Minibinder substitutions against the sucrose-specific PTS IIC component from Erwiniaceae

Target sequence, which may be a single domain of the protein: MEHQRLATAVLAALGGADNLATLRYCASRVRIRLHDSAQLDRQLIEQQPSVRALLEVTVAPQLTELQLVMGPGQARPLYQALVELVGKK

Starting design, a minibinder of 88 residues: MSKLVRVYRQEARELEKHIARGGSQDYIEEEVDFLALFPDVLVRRYGPNAGPDLKSYARVIEDLMRKSPLSSSARAKLNAALAKARAQ

The two are predicted to dock like this:
Amino acid sequence: MEHQRLATAVLAALGGADNLATLRYCASRVRIRLHDSAQLDRQLIEQQPSVRALLEVTVAPQLTELQLVMGPGQARPLYQALVELVGKK
Amino acid sequence: MSKLVRVYRQEARELEKHIARGGSQDYIEEEVDFLALFPDVLVRRYGPNAGPDLKSYARVIEDLMRKSPLSSSARAKLNAALAKARAQ
Repeated sequence: MEHQRLATAVLAALGGADNLATLRYCASRVRIRLHDSAQLDRQLIEQQPSVRALLEVTVAPQLTELQLVMGPGQARPLYQALVELVGKK
Repeated sequence: MSKLVRVYRQEARELEKHIARGGSQDYIEEEVDFLALFPDVLVRRYGPNAGPDLKSYARVIEDLMRKSPLSSSARAKLNAALAKARAQ
């Protein structure tokens, strides 16, 4: 329940399901690439209490990845909730 | 000092605890990769004002490597990150 509410807010801040190019996770981070970075509402994501930080990481010469730092054990639940929301569109 | 100071300090402490209790090597490798990102992240976020964070980060990583048994691969990644932080 709490992860679904967080995922709803995060997805809206990312510009909705159609703006997500990739969605992945690792141990403590949810990793996201957007089609249109201008739709990102950074402040909305950073104000979520469960999100420790929003990082912009250059993963290739012209490719920036957003990384939501969630902490140990908290990336997968957010990832799964986001996948579920994207699947409902 | 930036809000990211709390992030890399907390992630380093959590990794140290995980190693101390004999935790998963996959988790260790992923968290080392994460910690190694911070020199580039700090420079991207703060530009010419990144210096104090880069110094703080370097101390955090040096302490982690001193206290924790890490693989040679993990040490190499963290040493490369230290070199980046110090080159700024």

The site lay mainly on the target's strands, including Cys26, Arg29, the run from Arg52 to Val57, Gln67 and Val69, along with the loop residues Ala27, Ser28, Met70 and Pro72. The starting binder met it with two helices. On helix 1, Glu11 and Glu14 formed salt bridges with target Arg52. On helix 2, Tyr27, Glu30 and Glu31 engaged the target's Ala27–Ser28 loop, Phe34 and Leu37 lay against the strands, and Arg44 and Arg45 added polar contacts.

All structures and outcomes below came from a structural model and remain predictions, untested by experiment. Each step made substitutions in the binder and was compared with the reference, the best design up to that point.

Step 1, Leu37Phe, was predicted to destabilize the complex greatly. Leu37, on helix 2, had rested against target Val57, whereas the variant could not be placed reliably on the target. Phenylalanine is just as nonpolar but larger and more rigid, so the ring may have been a poor fit for the space beside Val57.

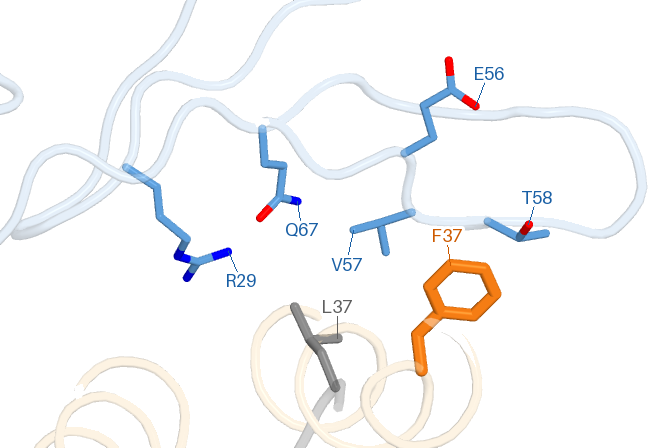
Leu37Phe near target Val57, Arg29 and Gln67, with the old side chain in gray, the new one in orange and target residues in blue. Only one of the repeated predictions is pictured each time, with dashes for its possible hydrogen bonds; the description keeps to bonds found in a majority of the models.

Step 2 combined Leu4Pro with Arg44Lys, and predicted affinity decreased sharply. Leu4, early in helix 1, had only grazed target Ala53 and Leu55, while Arg44 had formed a salt bridge with target Glu56 and a hydrogen bond with Thr58. No trustworthy binding mode emerged. Lysine keeps the positive charge, while proline lacks a backbone NH and can disturb a helix, but the effects could not be separated here.

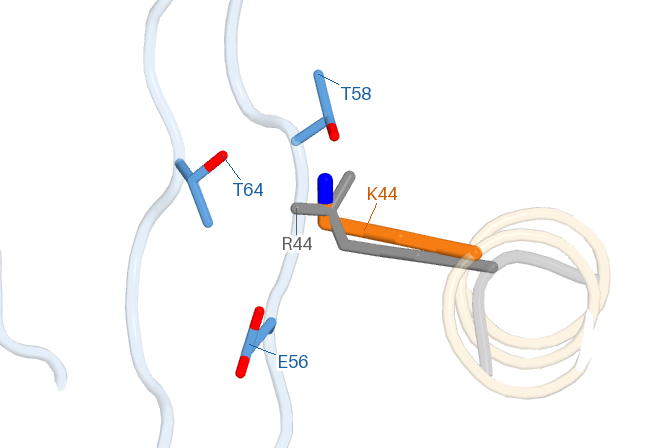
Arg44Lys beside target Glu56, Thr58 and Thr64.

In step 3, Phe34Tyr and Leu37Ala gave a much poorer predicted binder. Phe34 had covered target Arg29, Leu55 and Val69 in the middle of the site, next to the contact between Leu37 and target Val57. The variant's position was uncertain. Tyrosine brings a hydroxyl that is costly to bury, and alanine removes most of a nonpolar side chain, so either could have spoiled this patch.

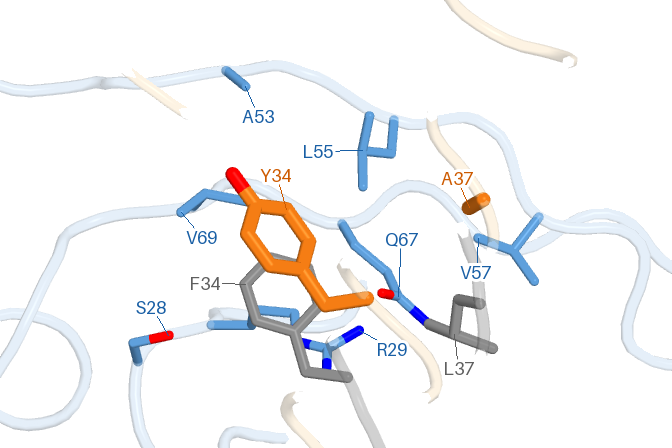
Phe34Tyr and Leu37Ala facing target Arg29, Leu55, Val57 and Val69.

Step 4 introduced Glu30Phe and Arg45Lys, which together were computed to be highly unfavorable. Glu30 had lain against target Ala27 and hydrogen-bonded to its backbone. Arg45 had bonded to the backbone of target Leu54, despite the like charge of target Arg42 nearby. The model found no dependable arrangement for the variant. A phenyl ring cannot replace the bond made by glutamate, and lysine has less reach than arginine, so both were plausible causes.

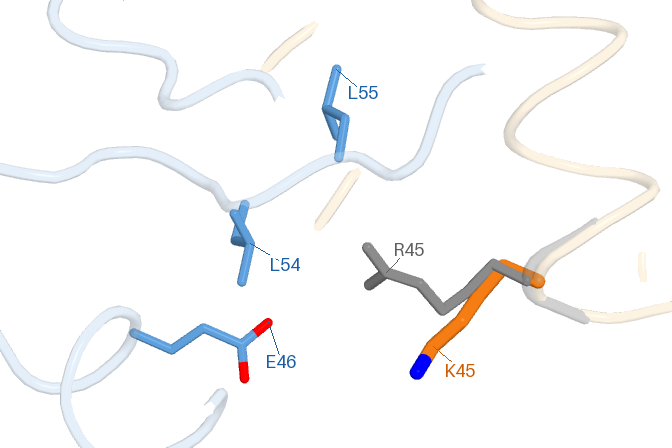
Arg45Lys near target Glu46, Leu54 and Leu55, with the variant laid onto the earlier design's pose.

The pair in step 5, Glu31Asn and Leu37Val, was predicted to be strongly deleterious. Glu31 had hydrogen-bonded to target Ser28, and Leu37 had touched target Val57. Both replacements were shorter and might have fallen short of those partners, and valine also suits a helix less well than leucine. The variant docked too uncertainly to check this.

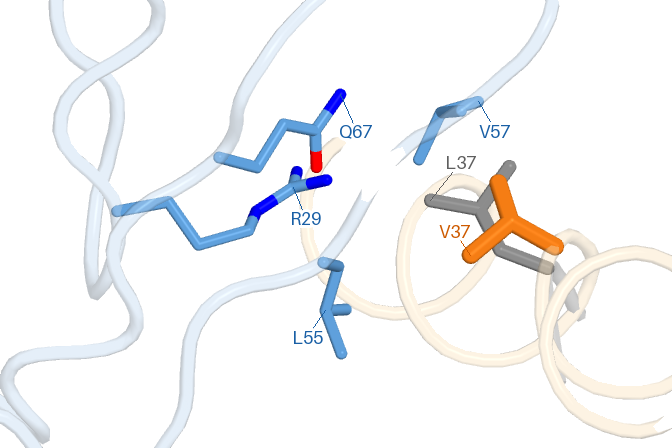
Leu37Val opposite target Val57, Leu55, Arg29 and Gln67.

With Leu37Thr and Arg45Lys in step 6, predicted affinity again fell steeply. The original residues had contacted target Val57 and the Leu54 backbone, and no credible complex was obtained without them. Like valine, threonine is short and branched close to the backbone, which may have suited position 37 poorly, though the lysine could equally have been responsible.

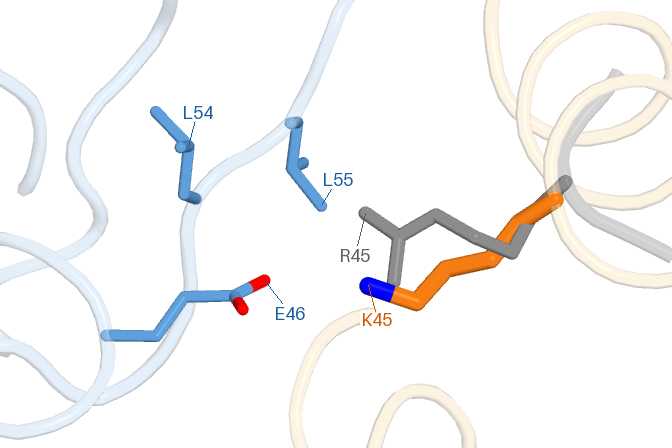
Arg45Lys alongside target Leu54, Leu55 and Glu46.

Step 7 made Leu4Trp and Arg44Tyr and was predicted to destabilize the complex severely. Tryptophan added considerable bulk where Leu4 had brushed target Ala53 and Leu55, and tyrosine removed the charge that had paired with target Glu56. The variant's placement was unreliable, leaving each substitution's share unknown.

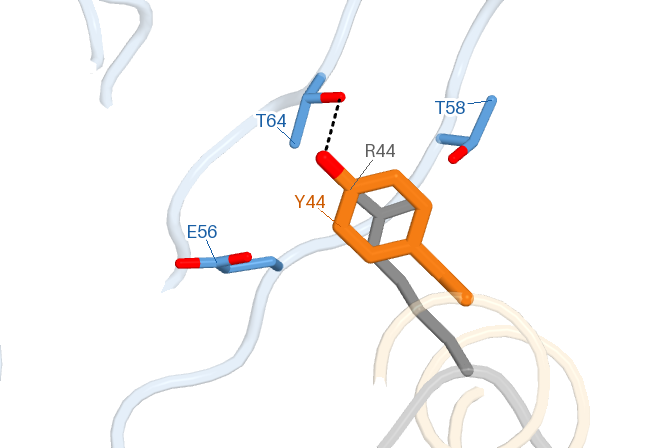
Arg44Tyr next to target Glu56, Thr58 and Thr64.

Step 8, Glu14Asp, was predicted to stabilize the complex. On helix 1, Asp14 kept both the salt bridge with target Arg52 and the contact with Pro72, so the contacts alone did not explain the gain. A shorter acid has fewer rotatable bonds and may have held the same pairing at a lower cost in flexibility. This design became the reference.

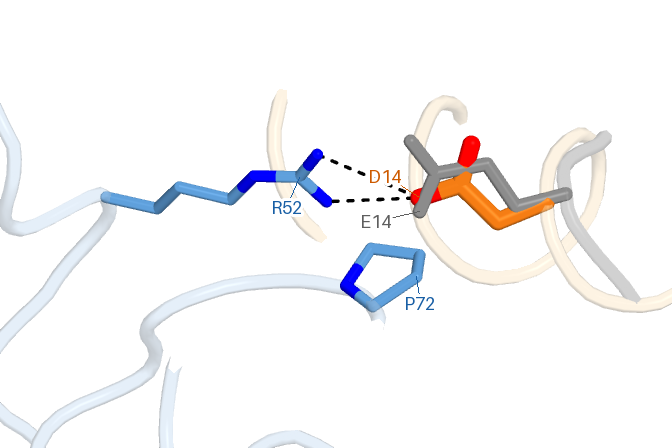
Glu14Asp with target Arg52 and Pro72.

Glu31Leu and Arg45Gln, in step 9, produced a far poorer predicted binder. Leu31 could not hydrogen-bond to target Ser28 and merely brushed it. Gln45 lost the bond to the backbone of target Leu54 and made only faint contact with Arg42, Leu54, Leu55 and Glu56. Polar anchors had thus gone from both ends of the helix 2 interface, which probably outweighed any relief from removing a positive charge near target Arg42.

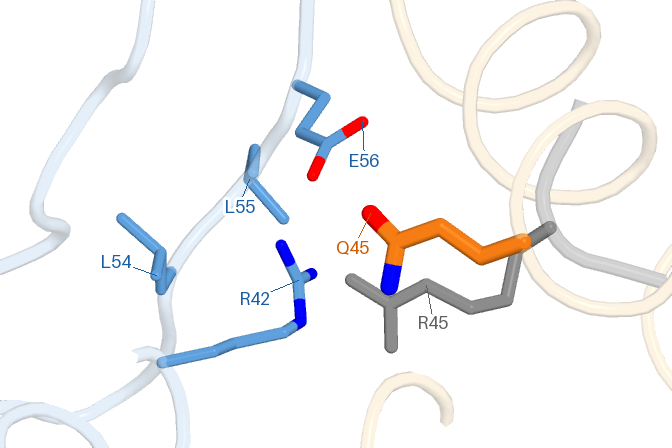
Arg45Gln among target Arg42, Leu54, Leu55 and Glu56.

Step 10 made the single substitution Leu4Ser, computed to be very unfavorable. Leu4 had only just reached target Leu55, yet with serine the binder had no well-defined position. So light a contact hardly accounted for the loss. Since the proline and tryptophan variants had also fared badly, leucine may have helped hold the binder's own helices in place.

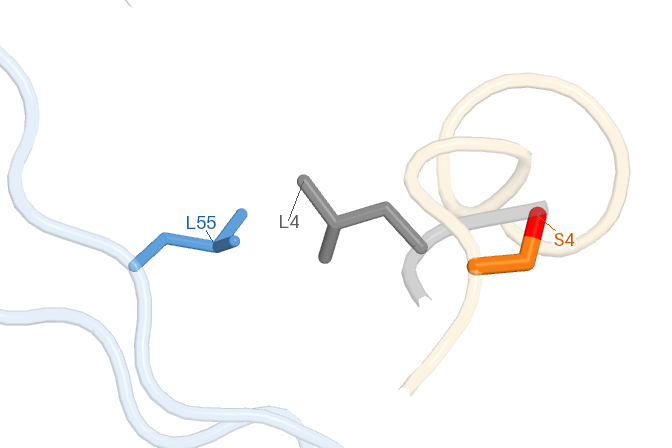
Leu4Ser near target Leu55.

In step 11, Glu11Gln was paired with Arg44Lys, and predicted affinity increased. Gln11 gave up the salt bridge with target Arg52 but hydrogen-bonded to both Arg52 and Ser28 and lay against Val69. Lys44 kept the bond to target Thr58 and lost the contacts with Glu56. Elsewhere, binder Gln10 came to rest against target Arg52, and binder Glu30 gained a backbone hydrogen bond to target Arg29 while losing its close fit against Ala27.

An amide can both donate and accept hydrogen bonds and is easier to bury than a charge, which may have suited the spot beside target Val69, although neither substitution was tested alone. The result also pointed to proline as the likelier problem in step 2. Both substitutions were carried into the new reference.

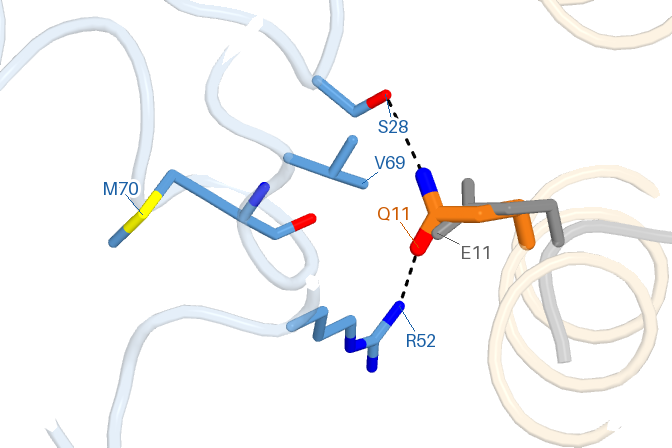
Glu11Gln with target Ser28, Arg52, Val69 and Met70.

Step 12, Glu31Ser with Leu37Gln, was predicted to be markedly deleterious. Ser31 lost the bond to target Ser28 and made no lasting contact, while Gln37 stayed against target Val57 and added a hydrogen bond to Gln67. Binder Gln11 also lost its hold on target Arg52 and Val69, and binder Glu30 its backbone bond to target Arg29. These wider losses suggested that shortening residue 31 had loosened the surrounding network, though the pair did not prove it.

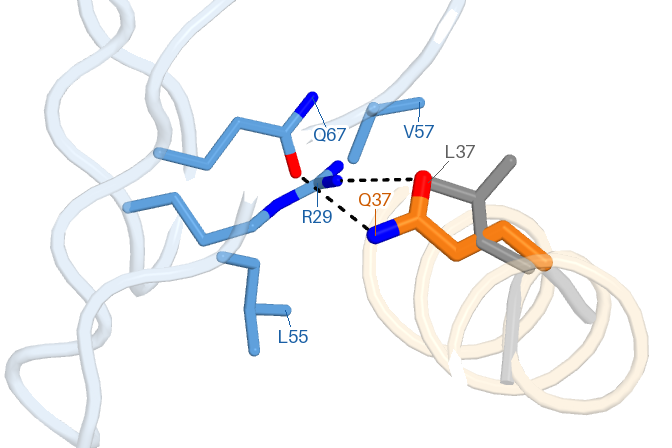
Leu37Gln near target Val57, Gln67, Arg29 and Leu55.

Glu31Arg, alone in step 13, was predicted to destabilize the complex heavily. Glutamate had bonded to target Ser28, and with arginine the model could not settle on a binding mode. A long cation was probably ill suited to a loop flanked by target Arg29. Together with the asparagine, leucine and serine variants, this suggested that the position needed glutamate's combination of reach, charge and hydrogen-bond acceptance.

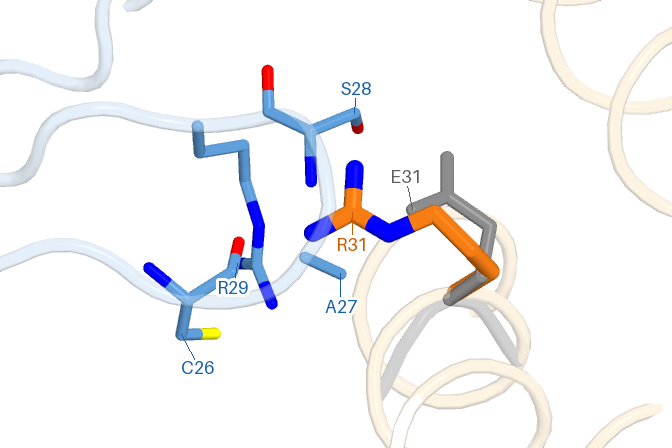
Glu31Arg beside target Cys26, Ala27, Ser28 and Arg29, with the variant laid onto the earlier design's pose.

Step 14, Asp40Glu, was predicted to be neutral. Neither acid at this helix 2 position made sustained contact with the target, so the extra methylene presumably had little to affect. The reference kept Asp40.

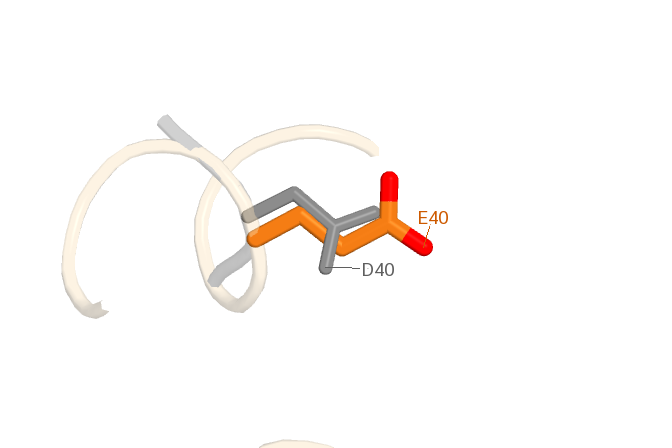
Asp40Glu, with no target residue close enough to be drawn.

Step 15 brought together Gln10Glu and Tyr27Phe, and predicted affinity decreased substantially. Glu10 remained against target Arg52 and added a salt bridge with it, Phe27 still lay against target Ala27, and binder Lys44 lost its bond to target Thr58. These changes did not readily explain so large a drop. Another acid near binder Asp14, or the missing tyrosine hydroxyl, may have carried a cost, but the new salt bridge evidently did not ensure a gain.

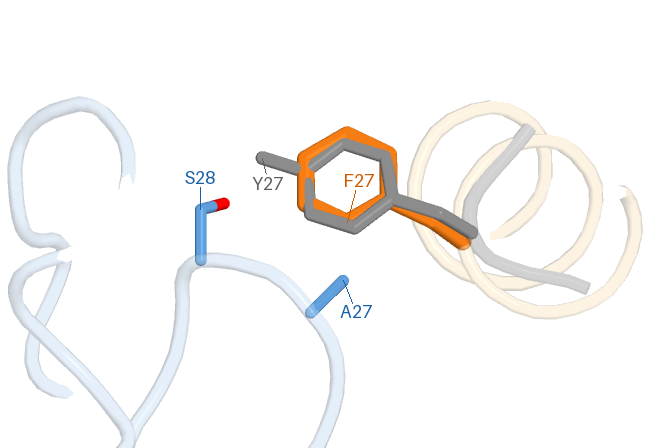
Tyr27Phe next to target Ala27 and Ser28.

In step 16, Leu37Gln and Lys44Tyr left predicted affinity essentially unchanged. Gln37 preserved the contact with target Val57, and Tyr44 traded the bond to target Thr58 for a contact with Glu56. Binder Leu4 settled against target Leu55, and binder Arg45 regained its bond to the target's Leu54 backbone. Both substitutions thus appeared tolerable, at least together, which shifted suspicion to Glu31Ser in step 12 and Leu4Trp in step 7. Neither was carried forward.

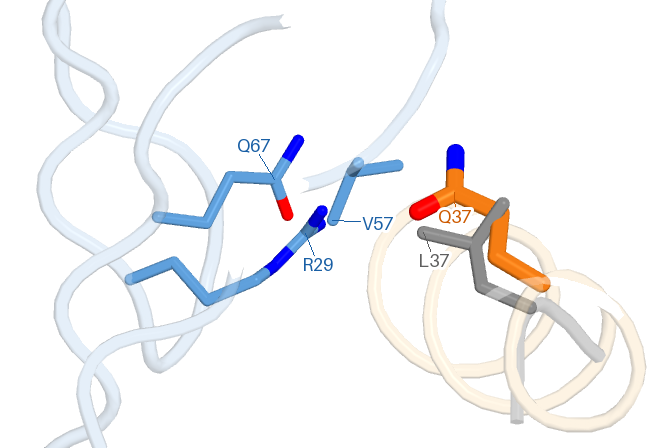
Leu37Gln facing target Val57, Arg29 and Gln67.

Step 17, Glu30Asp with Phe34Leu, was predicted to be beneficial. Asp30 kept the contact with target Cys26 and the backbone bond to Arg29, and it rested against Ala27 in place of hydrogen-bonding to that residue's backbone. Leu34 still covered target Arg29 and Val69, but both it and binder Phe38 lost contact with target Leu55. The smaller side chains may have let helix 2 sit more comfortably, although the gain could not be assigned to either. Both entered the reference.

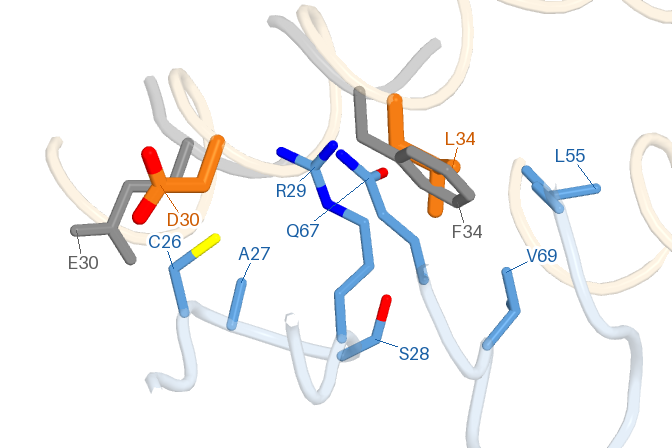
Glu30Asp and Phe34Leu against target Cys26, Ala27, Arg29, Leu55 and Val69.

The design from step 17 was the best overall. It carried Glu11Gln, Glu14Asp, Glu30Asp, Phe34Leu and Arg44Lys, had a confidently modelled interface, and was a far better predicted binder than the starting design.

Final sequence: MSKLVRVYRQQARDLEKHIARGGSQDYIEDEVDLLALFPDVLVKRYGPNAGPDLKSYARVIEDLMRKSPLSSSARAKLNAALAKARAQ

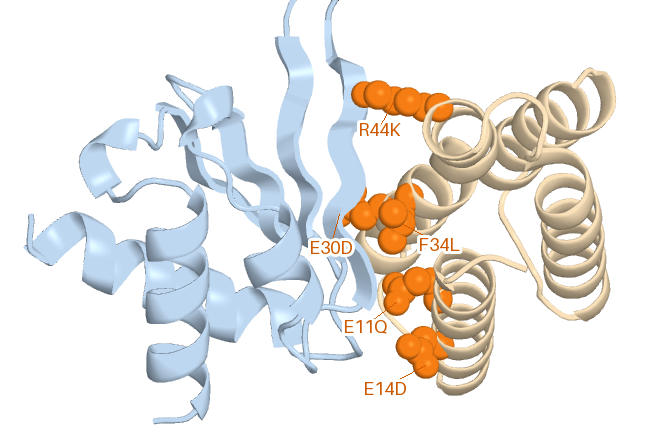
The whole final complex, with the target in pale blue, the binder in pale orange and side chains that differ from the start as orange spheres.

Overall, the predictions favored polar contacts around a compact nonpolar center. Target Arg52 was best served by a short acid at binder position 14 and neutral amides at 10 and 11, with Gln11 also reaching target Ser28 and Val69. The target's Cys26–Arg29 stretch was best matched by binder Tyr27, Asp30 and especially Glu31, whose every replacement appeared in a much poorer predicted binder. In the center, the favored design placed leucines at 34 and 37 against target Arg29, Val69 and Val57, with glutamine a possible alternative at 37.

The predictions also favored keeping binder Arg45 for the target's Leu54 backbone, although it was never varied alone, and binder Leu4 despite its slight contact. Positions 40 and 44 appeared more permissive. The clearest things to avoid were phenylalanine at 37, arginine at 31 and serine at 4. Evidence from paired substitutions also argued against short side chains at 37, phenylalanine at 30, tyrosine at 34, and the combination of Glu10 with Phe27.